# Antibody Fv substitutions against an ArnR1-like winged helix-turn-helix protein

The target was an ArnR1-like winged helix-turn-helix domain-containing protein from an unclassified Methanothrix, and the sequence used may be one domain of it. The site lay mainly on helices near the two ends of that sequence. All structures and binding effects described here were computed, and none was measured.

Target sequence: MVSNRYTKKIYVHILDACSNGAGKTQIVYECNLNFRAFESHMDNLIRAGLIRVETVDCRSHYFTTDKGREVLSRLNALIEMLSL

Starting Fv: VH: QVQLLESGGKLVKPGGSLRLSCAASGFSFFIRGMIWIRQAPGKGLEWISYIGPAGGKAIYADSLMGRFTISRDNAKNSLYLQMNSLRTEDTAVYYCARGPSFLLIWLGTKGPFIHWGQGTLVTVSS VL: DIVMTQSPLSLPVTPGEPASISCRSSQSVLNSFGNNNLEWYLQKPGQSPQLLIYLASNRASGVPDRFSGSGSGTDFTLKISRVEAEDAGVYYCMQNLGFRLTFGGGTKVEIK

Residues were numbered sequentially along each chain, without an antibody numbering scheme. In the starting model, heavy-chain CDR-H3 covered a hydrophobic face formed by target V12, L72, L75 and I79 and hydrogen-bonded to target N76. CDR-H1 lay alongside, reaching target D16, S19 and R69. Each mutant was made from and compared with the template, meaning the best design up to that point.

## CDR-H3 and the hydrophobic face

Heavy-chain S28A/F102L/L103I with light-chain F99H was predicted to be severely damaging. In the template, heavy-chain S28 hydrogen-bonded to target D16 and S19, F102 lay against target I79, E80 and S83, and L103 sat among target V12, L72, L75 and N76. Light-chain F99 only grazed target E80. Alanine removed the serine hydroxyl, but the mutant could not be placed reliably on the target, and no single substitution could be blamed.

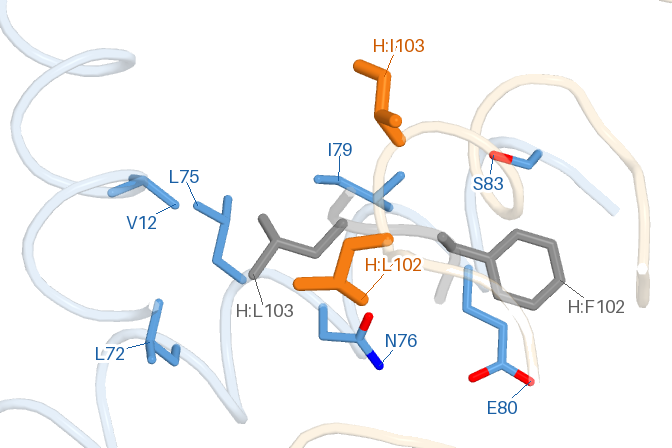
Heavy-chain F102L/L103I is laid onto the template pose near target V12, L72, N76 and I79, with old side chains gray, new ones orange and target residues blue. In every panel, a dashed line is a polar contact in that particular model; the text counts only contacts that most of the models share.

With heavy-chain I31L/F102I/L103E/L107T, predicted affinity fell sharply, and no dependable binding mode emerged. Heavy-chain I31 had contacted target L72 and N76, and L107 had contacted target K9, V12 and H13. Burying a glutamate at position 103 against the hydrophobic face was a plausible cost, although it was not isolated from the other changes.

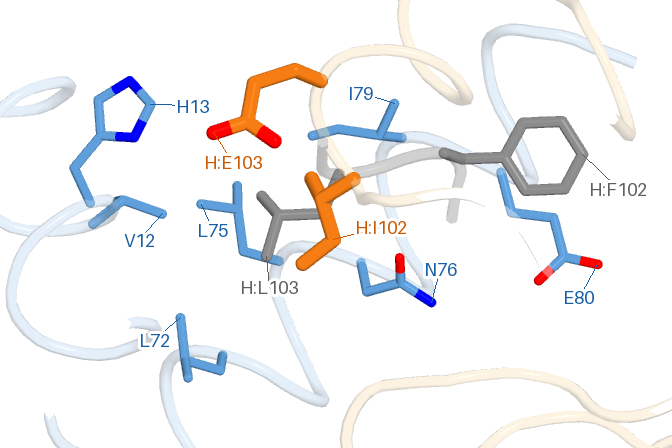
Heavy-chain F102I/L103E is superimposed on the template pose beside target V12, L72, L75 and I79.

Heavy-chain S101N alone was expected to give a much weaker binder. The serine had hydrogen-bonded to target N76, and the longer amide may have fitted poorly in this version of the loop. The modelled complex was too uncertain to confirm that.

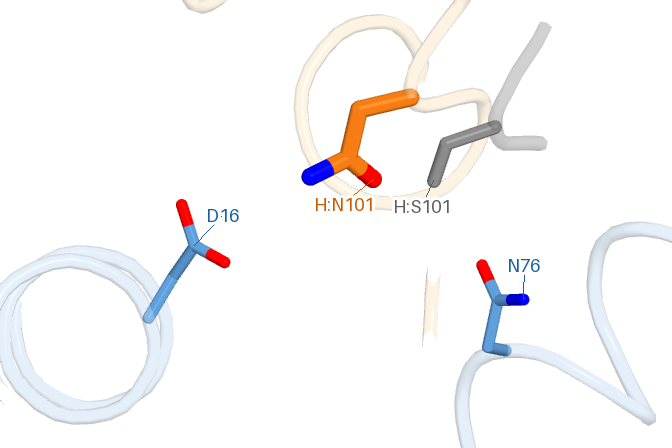
Heavy-chain S101N is shown with target D16 and N76.

Heavy-chain L107P was predicted to be highly damaging and left the binding mode unresolved. Proline would remove much of the leucine's reach toward target K9, V12 and H13 while restricting the backbone, and either effect could have contributed. The starting Fv remained the template.

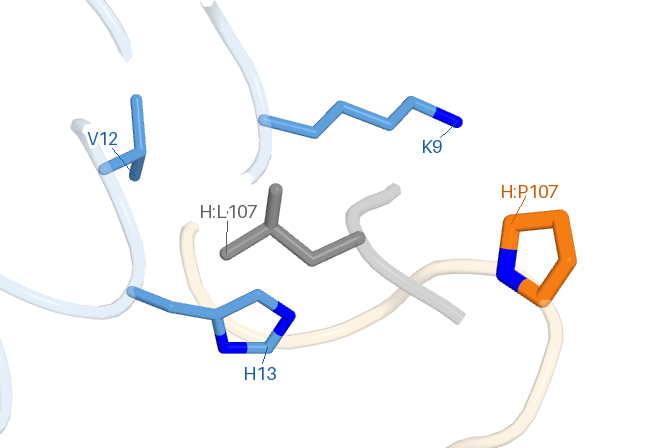
Heavy-chain L107P is laid onto the template pose next to target K9, V12 and H13.

Heavy-chain S101N/F102P/L103I/T109E was expected to give a much stronger binder and became the template. The Fv shifted on the target. Heavy-chain N101 and P102 made only light contact, and the hydrogen bonds from positions 101 and 103 to target N76 disappeared. Heavy-chain I103 kept the leucine's packing partners and added target I79, while E109 packed against and hydrogen-bonded to target H13, where threonine had made no stable contact.

Elsewhere, heavy-chain I31, P53 and A54 gained contacts with target D16, N76 and A77, respectively, while heavy-chain F27, W106 and L107 lost theirs with target N20, K9 and V12. Both S101N and L103I had appeared in mutants predicted to bind far more weakly, so the gain probably depended on the combination and the shifted pose.

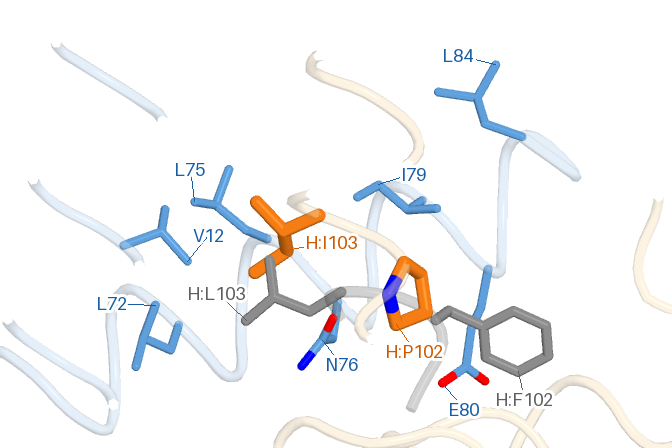
Heavy-chain F102P/L103I is shown among target V12, L72, L75, N76 and I79.

## CDR-H1, CDR-H2 and neighbouring contacts

Heavy-chain F30L/I31L/P102T/L104T lowered predicted affinity greatly. In the template, heavy-chain F30 rested on target R69 and L72, I31 on target D16 and L72, and L104 on target K9, V12 and H13. The mutant had no well-defined placement. Reduced hydrophobic surface and loss of the proline's rigidity were possible causes that could not be separated.

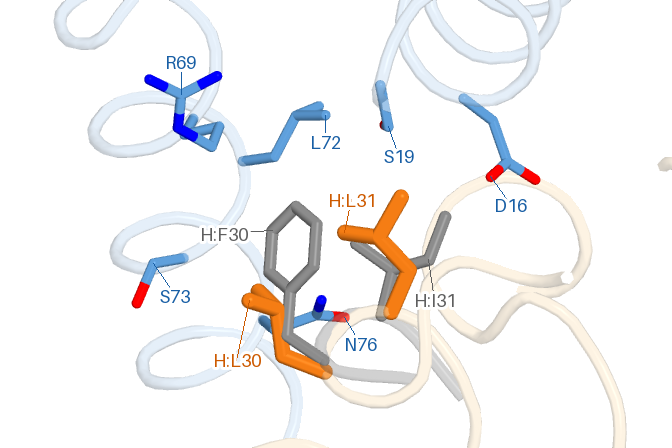
Heavy-chain F30L/I31L is shown near target D16, R69 and L72.

Heavy-chain I31V was expected to give a weaker binder. Valine still reached target L72 but no longer contacted D16, suggesting that the extra carbon of isoleucine helped span the two residues.

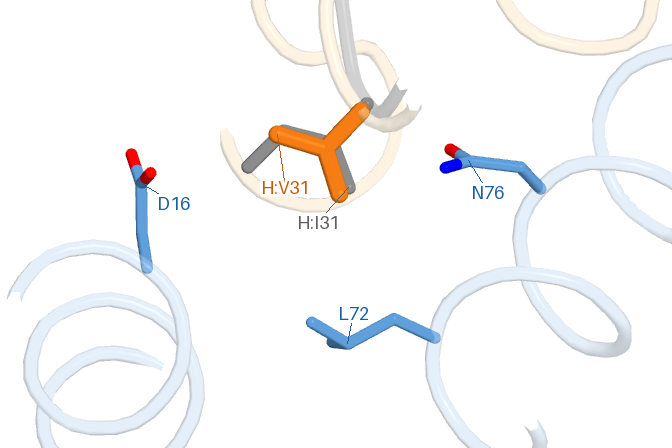
Heavy-chain I31V is shown with target D16, L72 and N76.

Heavy-chain S28K/G56D/L104I/G108L was predicted to be very damaging and yielded no reliable complex. The backbone of heavy-chain G56 had hydrogen-bonded to target E80, so aspartate there may have brought like charges together. The other substitutions replaced a hydrogen-bonding serine, reshaped a packed leucine and added bulk near target R5 and K9. Their individual effects were unknown.

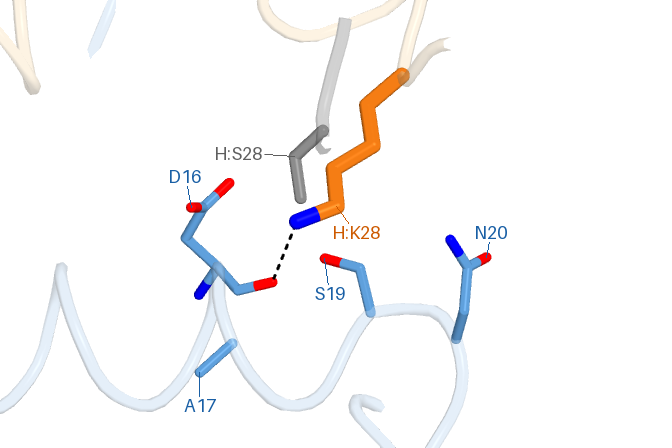
Heavy-chain S28K is shown beside target D16, A17, S19 and N20.

Heavy-chain G55L was predicted to be advantageous and was carried forward. Glycine had only brushed target E80, whereas leucine packed against target A77, E80 and M81 and formed a backbone hydrogen bond to E80. Heavy-chain Y50 and K57 also gained contact with target L84, and A54 with target N76. Covering this partly nonpolar patch appeared to seat CDR-H2 more fully.

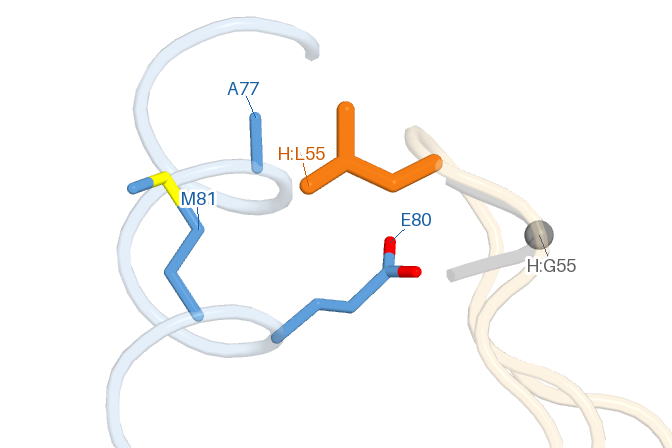
Heavy-chain G55L is shown with target A77, E80 and M81.

## Loops around the target's N-terminal helix

With heavy-chain P102S/L104H/W106M/E109T, predicted affinity fell steeply. In the template, heavy-chain P102 contacted target N76 and I79, W106 covered target I79 and L82, and L104 and E109 both engaged target H13. The substitutions may have eroded both the nonpolar packing and the glutamate's hydrogen bond, but the new contacts could not be established.

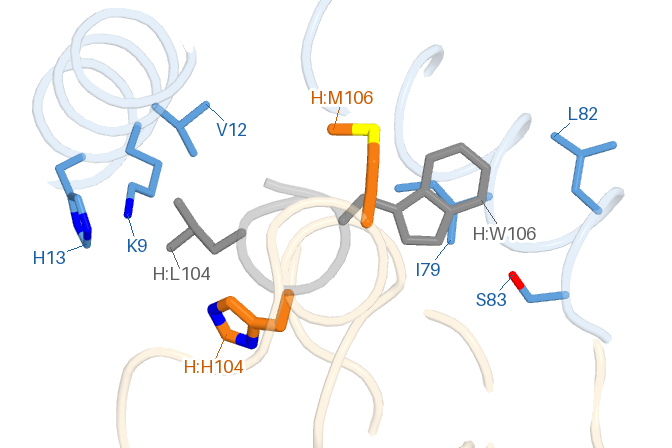
Heavy-chain L104H/W106M is superimposed on the template pose near target K9, V12, H13, I79 and L82.

Heavy-chain S28P/G108R was expected to give a weaker binder and was not retained. Position 28 exchanged its hydrogen bond to target D16 for packing against S19. The arginine contacted target R5 more fully than glycine had, placing two positive charges close together. Heavy-chain E109 gained a salt bridge to target K9, but heavy-chain L104 lost contact with that lysine, and light-chain F33 and F99 separated from target R5 and S83. Either substitution could have accounted for the decline.

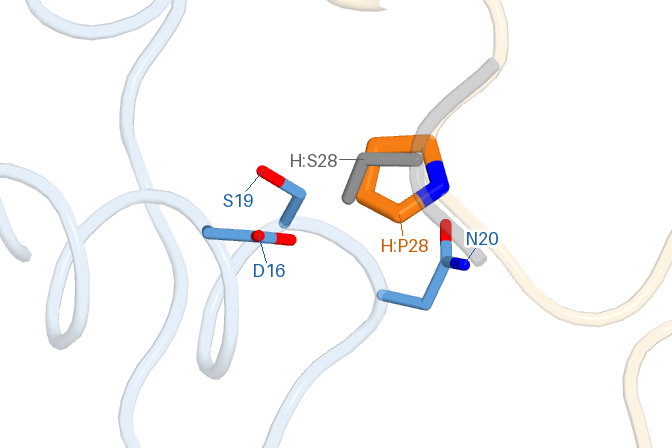
Heavy-chain S28P is shown next to target D16, S19 and N20.

With light-chain S32R/N35Q, predicted affinity rose, and this mutant became the template. Neither CDR-L1 position touched the target consistently before or after substitution, so the contacts did not explain the result.

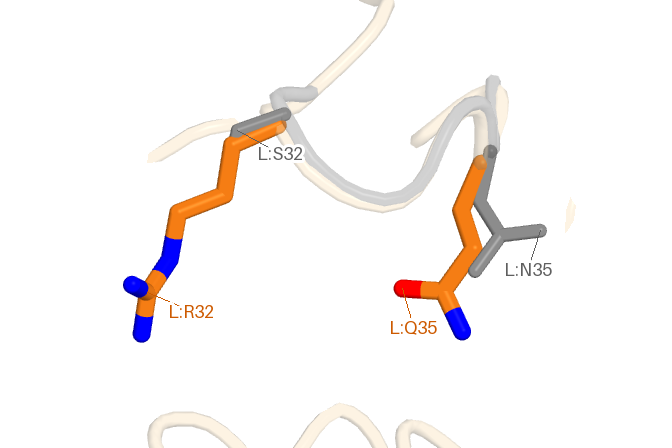
Light-chain S32R/N35Q is shown with no target residue close enough to be drawn.

## Charged edges of the site

Heavy-chain F30E was predicted to be severely damaging. Glutamate formed a salt bridge with target R69 but gave up the ring's packing against R69 and L72. The ion pair apparently could not replace nonpolar contact with the leucine and the long arginine side chain.

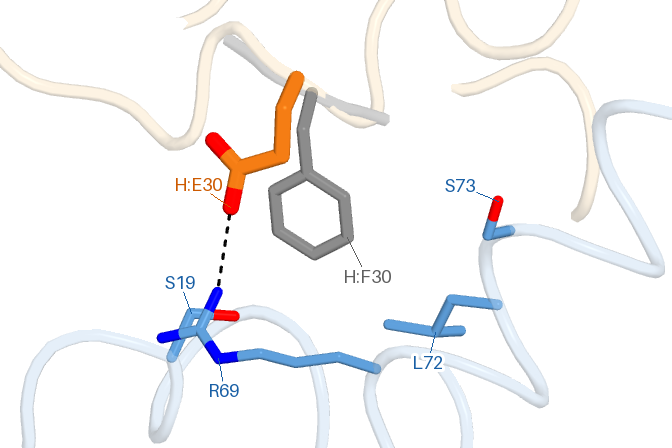
Heavy-chain F30E is shown with target S19, R69, L72 and S73.

Heavy-chain S28E was expected to give a far weaker binder. Serine could donate a hydrogen bond to target D16, whereas a glutamate carboxylate could not and would tend to repel it. This remained an inference because the mutant's placement was uncertain.

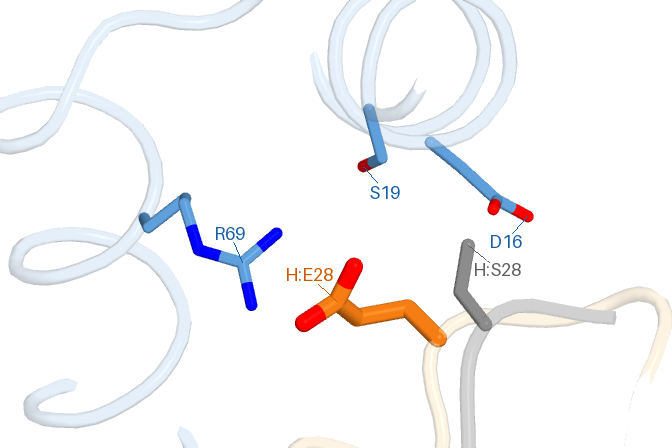
Heavy-chain S28E is laid onto the template pose beside target D16, S19 and R69.

Heavy-chain L55H lowered predicted affinity, leaving the template unchanged. Histidine only skimmed target E80, without the leucine's backbone hydrogen bond or its packing against A77 and M81. Heavy-chain W106 gained contact with target L84, but heavy-chain Y50 and K57 lost it, and P53 left target E80. Like glycine, the polar ring seemed unable to anchor CDR-H2 on this patch.

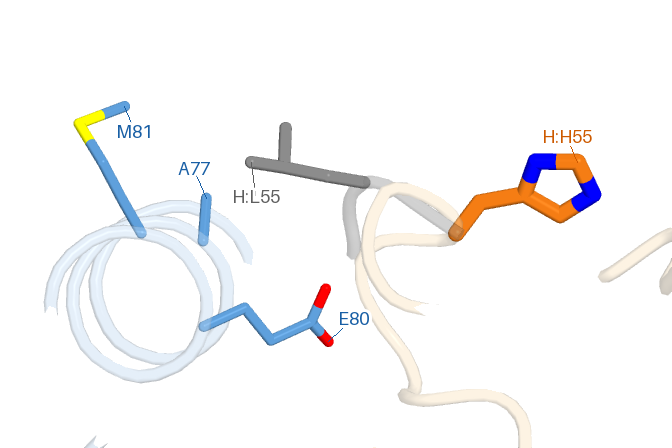
Heavy-chain L55H is shown with target A77, E80 and M81.

## The interface as a whole

The best design carried heavy-chain G55L/S101N/F102P/L103I/T109E and light-chain S32R/N35Q. Its interface was modelled with confidence, and it was expected to be a much stronger binder than the starting Fv.

Final Fv: VH: QVQLLESGGKLVKPGGSLRLSCAASGFSFFIRGMIWIRQAPGKGLEWISYIGPALGKAIYADSLMGRFTISRDNAKNSLYLQMNSLRTEDTAVYYCARGPNPILIWLGEKGPFIHWGQGTLVTVSS VL: DIVMTQSPLSLPVTPGEPASISCRSSQSVLNRFGQNNLEWYLQKPGQSPQLLIYLASNRASGVPDRFSGSGSGTDFTLKISRVEAEDAGVYYCMQNLGFRLTFGGGTKVEIK

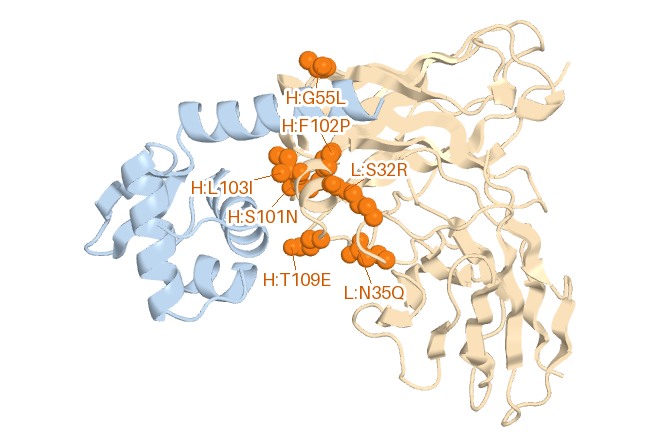
The final complex is shown with the target pale blue, the Fv pale orange and side chains that differ from the start as orange spheres.

The predictions favored a nonpolar CDR-H3 across the target's helices, with heavy-chain I103 on the hydrophobic face, supported by P102, L104, W106 and L107, and with E109 hydrogen-bonding to target H13. The substitutions in that loop were favored as a set. On one flank, the preferred heavy-chain residues were a small hydrogen-bond donor at 28 facing target D16, an aromatic ring at 30 against target R69 and L72, and isoleucine at 31. On the other, an aliphatic side chain at heavy-chain 55 covered target A77 and M81 while the CDR-H2 backbone hydrogen-bonded to target E80. The light-chain pair was favored without an evident contact.

The predictions argued against glutamate at heavy-chain 28 or 30, shortening 31 to valine, glycine or histidine at 55, and proline at 107. They also suggested avoiding acidic residues at heavy-chain 56 or 103 and arginine at 108, although those appeared only alongside other substitutions.